The target is the probable molybdopterin adenylyltransferase of *Methanocaldococcus jannaschii*.

Target sequence: MHKRIKNIKYAVVTVSDSRYNDLIKGKEVDDKSGKLLKKELNAKVYTIIPDNKNMIKGIVEHIVEFFDVDCIVFTGGTGIAERDVTVEALKEIIEKELDGFKIIFQKLSYEEVGFSAMLSRAMAGIYKGKIIYALPGSVNACRTALKIIKEETGHILGHLREG

Starting nanobody, numbered sequentially along the chain: QVQLVESGGGMVQPGGSLRLSCAASGFTFYPYDMSWVRRAPGKGPEWVSYIFAFIGSTIYADSVKGRFTISRDNAKNTLYLQMNSLKPEDTALYYCARADGATIRSPDYWGQGTQVTVSS

The predicted pose of the binder on its target:
């Protein structure tokens, strides 16, 4: 039995052009989903970036290199629109995808929204011993994902560190 | 240990210019967002400007837009504030601040400050 890692250190990254533009203009930013994740995970790192593949990949490298976190949670940019590039960006760097997260998230999402759950492209994967989650940008989707993340992240980290 | 040491303050007439510097040590400088915060006599802290480490973007309070420019030199571990067209209301103790990684624009460490006085 692998031991569950406790006291997990999280980073939260919101991916949103509009919230990023508001932020750099000095406006008050209403990032409900990002702030929910920040609060519920007691995130050590929290930031907002635009819907840009190079920025998404770059912030992963920045956080992994310079901040002491075990897990990065993205919210936003996971839909099917052309501008939604979070999943595509992360697939370019992920070493192993955690398909089980997607399946469980879709199952819980189906119970909440029915067949519209098929539009979700939530994912999780492993990069340099860290877990990366990509979540839809809605508060409800983040609440659903938190049930999974809080329950299983320590277990996944336990498996990663026994190699 | 984290050290932020501000310099470059002084007395200047209205319309004048000053350049503030902040020497950072005791931590890896370049991954941290940085800011300038000021405290006028009898007032609480007011953020002035912020620079994102990763993206490099800059933000300014409305009261200083167009007059102040924040910049950084990661090779020298130094943060700068160029202040032009200074006004008496810019009189304050100016602090270099390191942003905490968990809260945008909220500092986790402040320097000792450098005094800027704008008066005839």

All structures and binding effects described here come from computational prediction rather than measurement.

## Ile59 to Trp

Following substitution of Ile59 to Trp in CDR2, the binder is predicted to bind about as tightly as the starting design, which remains the baseline. Neither can be placed reliably on the target, so contacts cannot explain the indifference to a large aromatic ring.

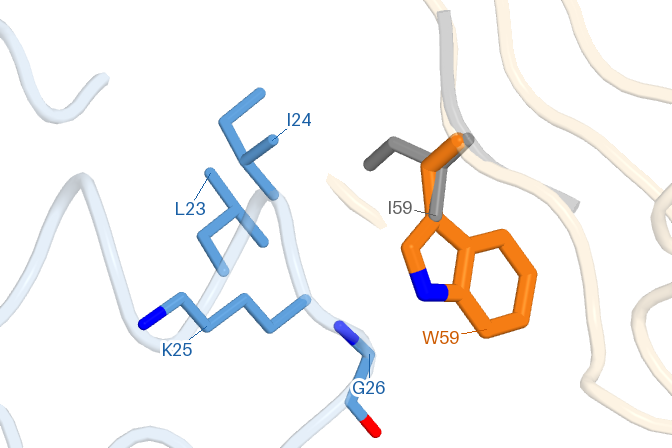
Ile59 to Trp, with the old side chain in gray, the new in orange, and target Leu23, Ile24, Lys25 and Gly26 in blue. The close-ups each come from a single predicted structure, whose polar contacts are dashed; the discussion ignores those that don't recur across predictions.

## Ile59 to Thr

Carrying Ile59 to Thr, the binder is expected to bind like the baseline. Threonine keeps isoleucine's branched shape in a smaller, more polar form, but the binding mode stays uncertain. The binder retains Ile59.

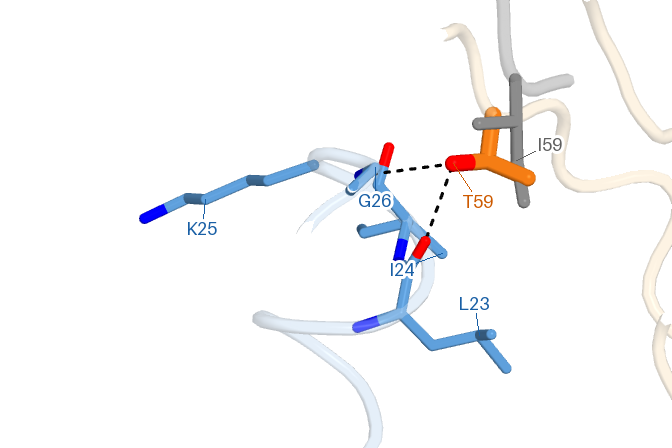
Ile59 to Thr, with target Leu23, Ile24, Lys25 and Gly26.

## Asp100 to Ile

With Asp100 to Ile in CDR3, predicted binding is slightly better. The complex now adopts a credible arrangement in which Ile100 rests against Val45 on a target strand. A hydrocarbon side chain probably suits this neighbor better than a carboxylate, which is costly to remove from water. This mutant becomes the baseline.

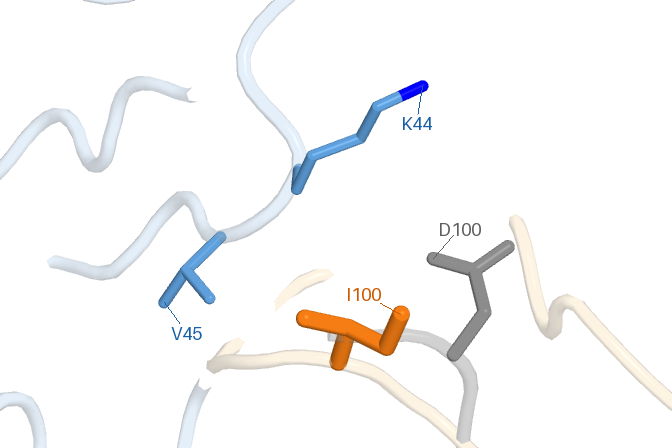
Asp100 to Ile, with target Lys44 and Val45.

## Pro31 to Gly

Judged against the baseline, Pro31 to Gly in CDR1 confers no clear change in computed binding. The backbone hydrogen bond to target His62 survives, while proline's packing against target Phe66 and Phe67 disappears. New contacts may compensate: binder Thr28, Tyr30 and Ile55 reach target Phe66, Glu65 and Met55, respectively. The baseline is unchanged.

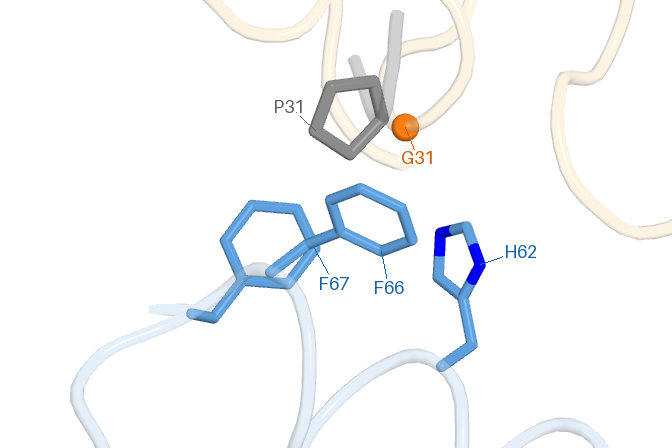
Pro31 to Gly, with target His62, Phe66 and Phe67.

## Ser57 to Leu

Engineered into the baseline, Ser57 to Leu in CDR2 preserves predicted binding. Serine only grazes target Tyr20 and Ile24, whereas leucine settles against Ile24. Binder Ile55 and Ala102 also gain contact with target Met55 and Ile48, respectively. This extra nonpolar contact brings no evident benefit, and Ser57 stays.

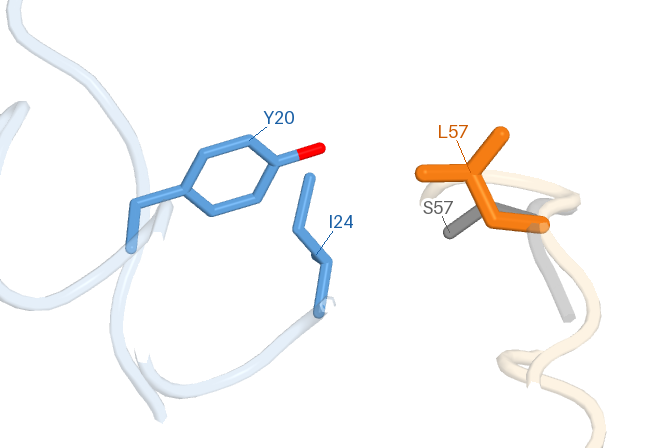
Ser57 to Leu, with target Tyr20 and Ile24.

## Pro31 to Gly and Thr103 to Glu

Following Pro31 to Gly in CDR1 and Thr103 to Glu in CDR3, the binder is predicted to bind far more tightly. Where threonine hardly reaches target Tyr46, Glu103 lies against target Tyr46 and Lys38 and forms a salt bridge with the lysine. Gly31 again gives up proline's packing but keeps its backbone hydrogen bond, while binder Thr28 meets target Phe66 and Ala102 meets target Ile48.

Because Gly31 alone is neutral, the longer, negatively charged Glu103 is the likelier source of the gain, although the two may cooperate. Both enter the baseline.

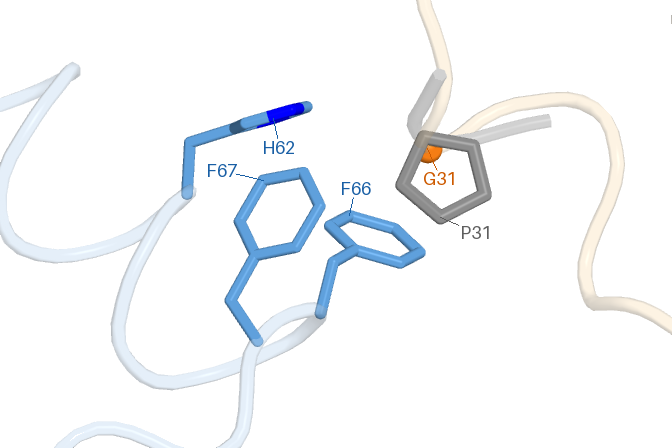
Pro31 to Gly in the double mutant, with target His62, Phe66 and Phe67.

## Gly101 to Leu

Carrying Gly101 to Leu in CDR3, the binder is modelled to bind far better. Glycine only brushes target Tyr46 and Thr47, but leucine reaches target Thr47, His62 and Phe67, apparently filling space between a strand and a helix. Binder Phe52 also gains contact with target Ile24.

The improvement comes even though binder Trp47 leaves target Gly26 and Ala102 loses its packing and backbone hydrogen bond with target Tyr46. Leu101 is carried forward.

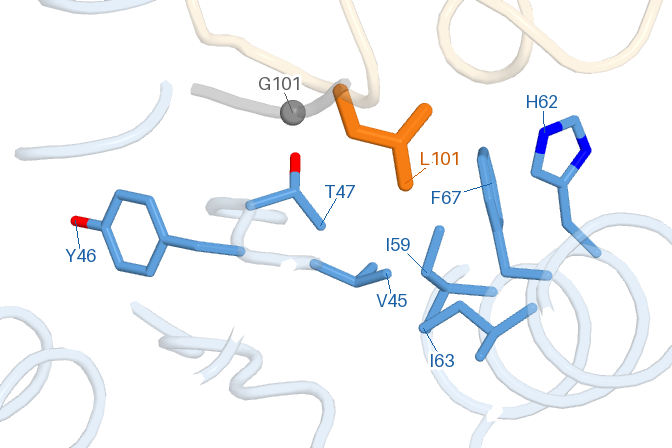
Gly101 to Leu, with target residues including Tyr46, Thr47, His62 and Phe67.

## Phe52 to Leu

With Phe52 to Leu in CDR2, predicted binding is far worse. The ring covers Leu23 and Ile24 on a target helix, whereas leucine contacts target Tyr20 instead. Despite some new contacts elsewhere, binder Ile100 loses target Val45 and Phe67, and binder Ile59 loses target Lys25. The broad ring may therefore help seat both loops, and it is retained.

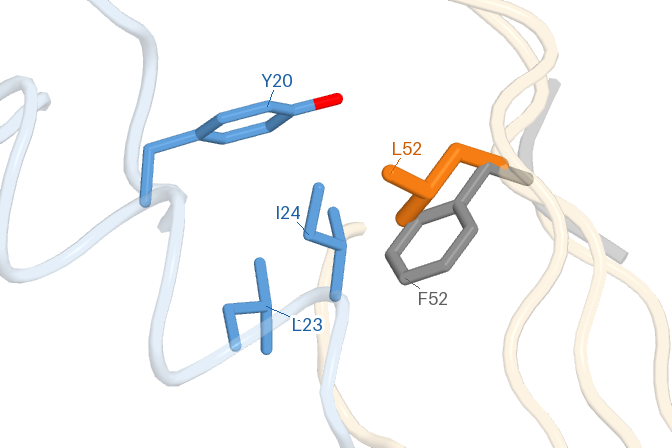
Phe52 to Leu, with target Tyr20, Leu23 and Ile24.

## Tyr30 to Asn

Judged against the baseline, Tyr30 to Asn in CDR1 confers improved predicted binding. Both side chains lie against target Phe66, so the contacts do not explain the gain, though an aromatic ring appears unnecessary here. The smaller, polar Asn30 joins the baseline.

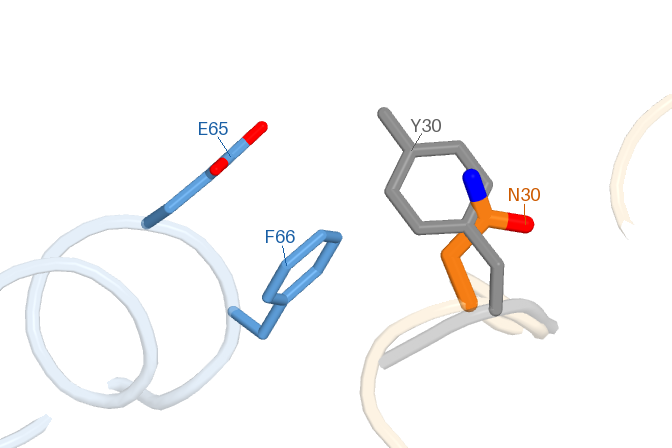
Tyr30 to Asn, with target Glu65 and Phe66.

## Ile55 to Phe and Ile100 to Asn

Introduced together, Ile55 to Phe in CDR2 and Ile100 to Asn in CDR3 greatly loosen computed binding. Position 55 trades target Tyr20 and Ile24 for target Asn54 and Met55. Ile100 had rested on target Lys44, Val45 and Phe67, but the polar Asn100 finds no lasting partner. Contacts of binder Phe52, Ile59 and Leu101 also shift. Added bulk at 55, lost nonpolar packing at 100, or both could be responsible, and neither substitution is kept.

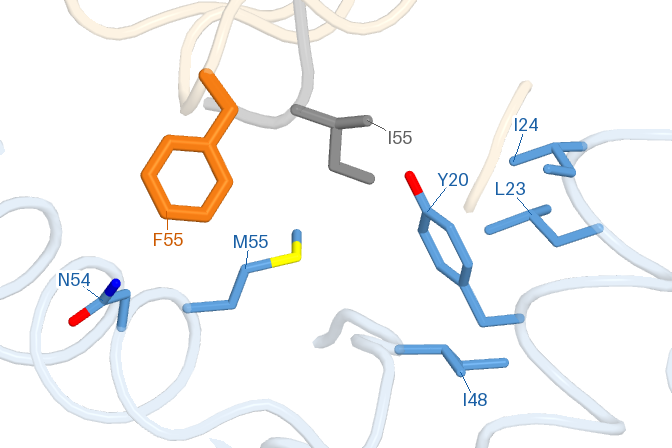
Ile55 to Phe in the double mutant, with target residues including Tyr20, Ile24, Asn54 and Met55.

## Ile55 to Thr

Following Ile55 to Thr, the binder is expected to bind about as tightly as the baseline. Packing against target Tyr20 and Ile24 gives way to glancing contact with Tyr20 and Met55, while binder Phe54 gains target Ile49. Binder Leu101 loses target His62, and Glu103 loses its salt bridge, suggesting that neither interaction is indispensable. Position 55 thus tolerates a smaller, polar residue, but Ile55 stays.

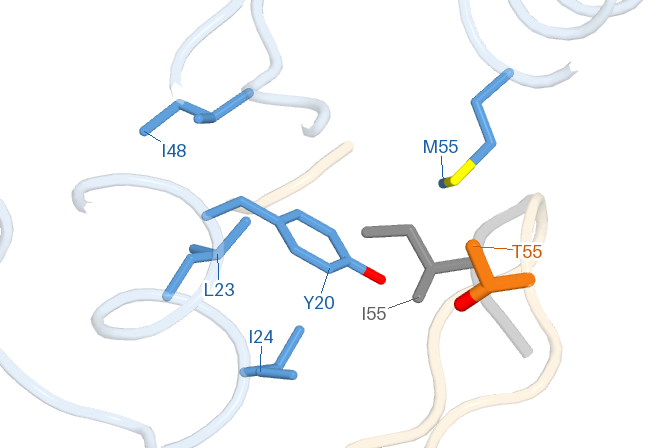
Ile55 to Thr, with target residues including Tyr20, Ile24 and Met55.

## Phe54 to Val

Carrying Phe54 to Val in CDR2, the binder is predicted to bind far worse. Phenylalanine spans Met55, Gly58, Ile59 and His62 on a target helix, where the glycine probably leaves room for a flat ring. The short valine reaches only His62. Binder Ile55, Ile59 and Ile100 each lose a contact as well, and gains elsewhere apparently fail to compensate. Phe54 is retained.

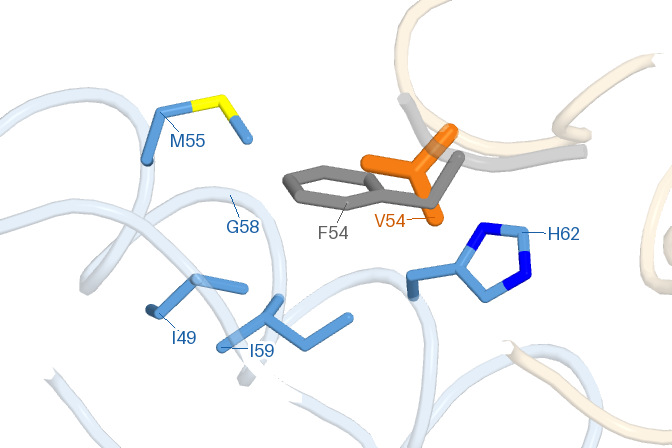
Phe54 to Val, with target Ile49, Met55, Gly58, Ile59 and His62.

## Leu101 to Ile

With Leu101 to Ile, modelled binding is far worse. Isoleucine keeps target Thr47 and Phe67 but exchanges His62 for Tyr46. Among other shifts, binder Phe52 and Ile55 both leave target Ile24. Since the isomers are alike in size and hydrophobicity, shape is the likely cause: branching next to the backbone may alter how CDR3 sits. The baseline keeps Leu101.

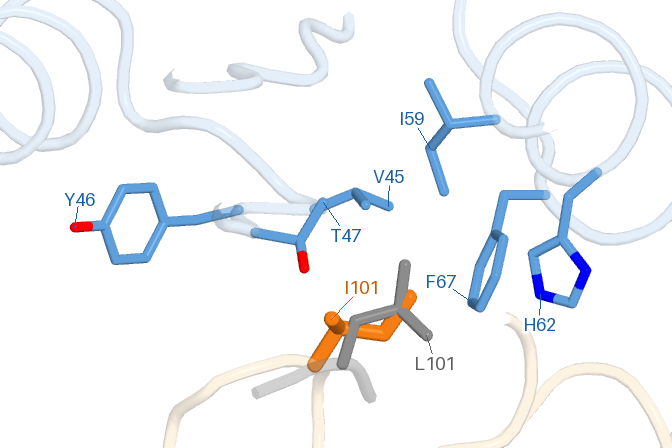
Leu101 to Ile, with target residues including Tyr46, Thr47, His62 and Phe67.

## Ala102 to Leu

Judged against the baseline, Ala102 to Leu in CDR3 sharply diminishes predicted binding. Leucine keeps alanine's contacts with target Leu23 and Thr47 and adds Tyr46 and Ile48. However, CDR2 changes partners, with binder Phe52 and Ile55 losing target Ile24 and binder Ile59 losing target Lys25. The larger side chain may act as a wedge, gaining local contact at its neighbors' expense. Ala102 stays.

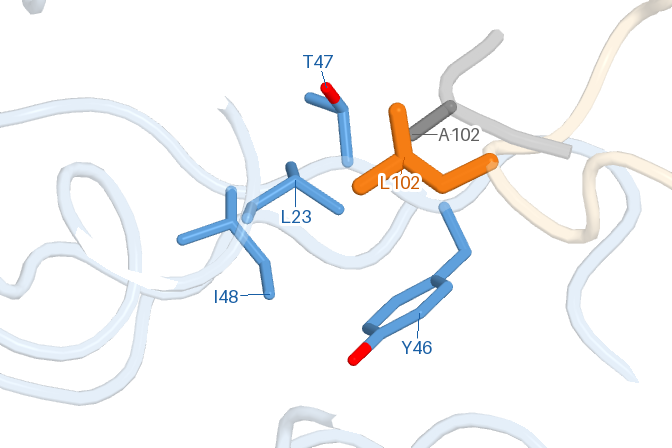
Ala102 to Leu, with target Leu23, Tyr46, Thr47 and Ile48.

## Phe52 to Val

Engineered into the baseline, Phe52 to Val greatly loosens predicted binding. Valine forfeits the ring's packing against target Leu23 and Ile24 and makes no persistent contact of its own. Binder Ile55, Ile59 and Ile100 also lose contacts. As with leucine, a smaller aliphatic side chain seems unable to cover this helical surface, and Phe52 remains.

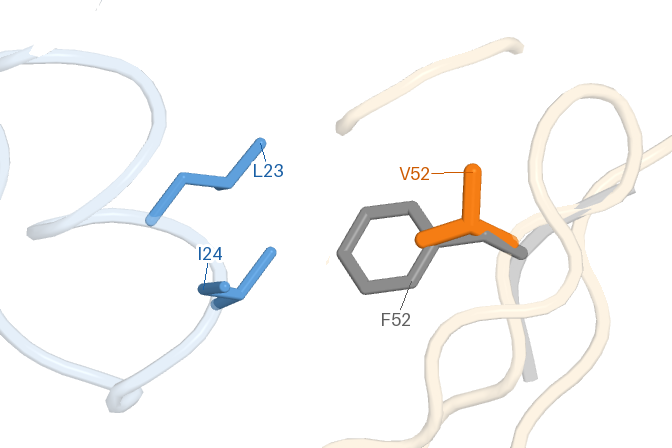
Phe52 to Val, with target Leu23 and Ile24.

## Phe54 to Gly and Arg105 to Leu

Following Phe54 to Gly in CDR2 and Arg105 to Leu in CDR3, the binder is expected to bind far less tightly. The substitutions remove the ring lying on target Met55, Gly58, Ile59 and His62, and the group that hydrogen bonds to the backbone of target Gly26. No reliable complex emerges, and this mutant alone cannot separate the two effects. The baseline stands.

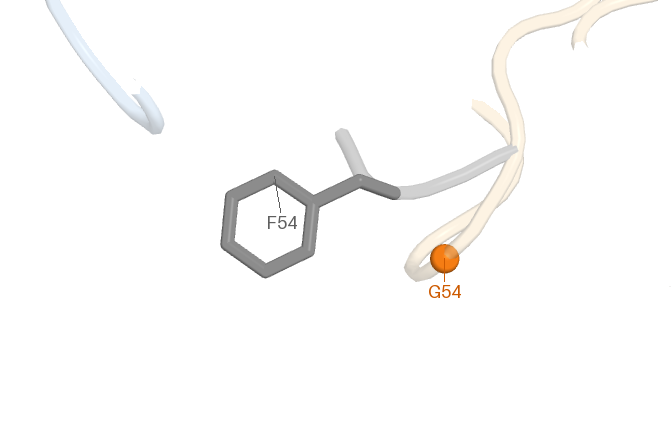
Phe54 to Gly in the double mutant, with the old binder superimposed on the new pose and no target residue near enough to draw.

## Arg105 to Gly

Carrying Arg105 to Gly, the binder is predicted to bind like the baseline. The hydrogen bond to target Gly26 disappears and glycine makes no stable contact, although binder Ile59 now touches Gly26. Binder Leu101 again loses target His62 without evident cost. The arginine's bond appears to contribute little, perhaps because water can replace it, but with no gain Arg105 stays.

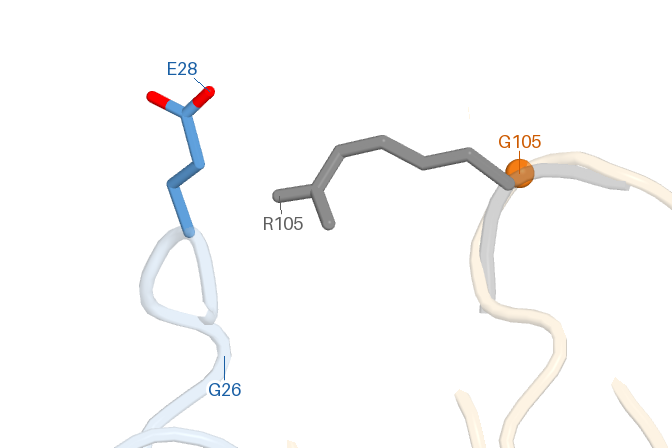
Arg105 to Gly, with target Gly26 and Glu28.

## Phe54 to Gly

With Phe54 to Gly alone, computed binding is far worse. Without the ring against the target helix around Gly58, the binder can no longer be placed with confidence. This substitution is enough to account for the loss seen when it is paired with Leu105 and, like valine, suggests that the site needs a large side chain. Phe54 is kept.

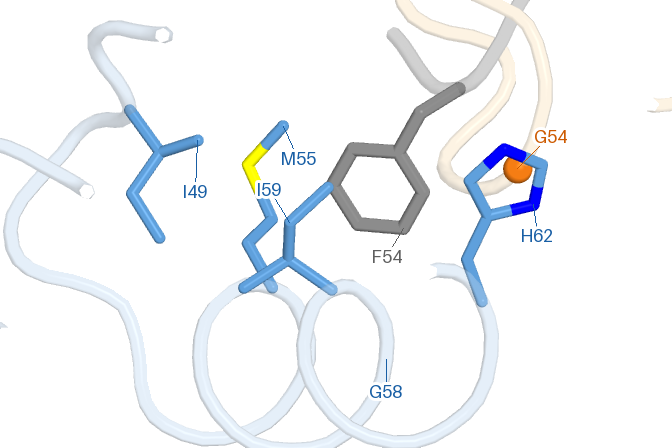
Phe54 to Gly, with target Ile49, Met55, Gly58, Ile59 and His62.

## What the predictions favor

The best design combines Tyr30 to Asn, Pro31 to Gly, Asp100 to Ile, Gly101 to Leu and Thr103 to Glu. It has a confidently modelled interface and is predicted to bind far better than the start.

Final sequence: QVQLVESGGGMVQPGGSLRLSCAASGFTFNGYDMSWVRRAPGKGPEWVSYIFAFIGSTIYADSVKGRFTISRDNAKNTLYLQMNSLKPEDTALYYCARAILAEIRSPDYWGQGTQVTVSS

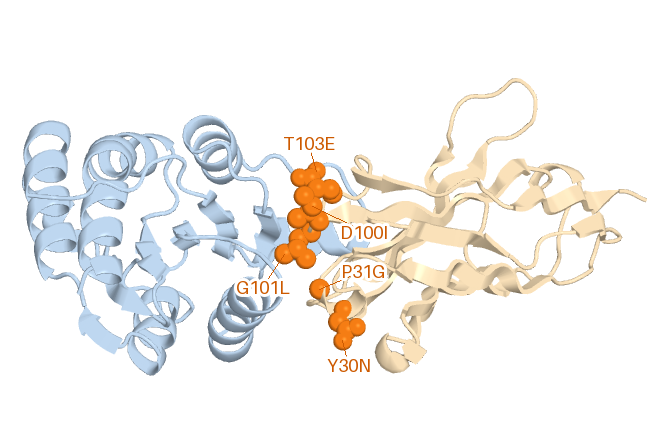
The final complex, with the target in pale blue, the binder in pale orange and side chains that differ from the start as orange spheres.

The predictions favor a largely nonpolar interface with closely matched shapes. In CDR2, they favor aromatic rings against two target helices: Phe52 on Leu23 and Ile24, and Phe54 over Met55, Gly58, Ile59 and His62. In CDR3, they favor hydrophobic Ile100 beside target Val45, Leu101 between target Thr47 and Phe67, and a small Ala102 against target Leu23 and Thr47. An acidic Glu103 near target Lys38 is favored in combination with Gly31, and asparagine is preferred to tyrosine at binder position 30, beside target Phe66.

Binder positions 55, 57 and 105 each tolerate the substitution tested there alone. The changes to avoid are shrinking either CDR2 phenylalanine, moving the branch point at 101, enlarging 102, and pairing a bulky residue at 55 with a polar one at 100. Added contacts alone do not ensure better predicted binding, which appears to depend on CDR2 and CDR3 fitting the target together.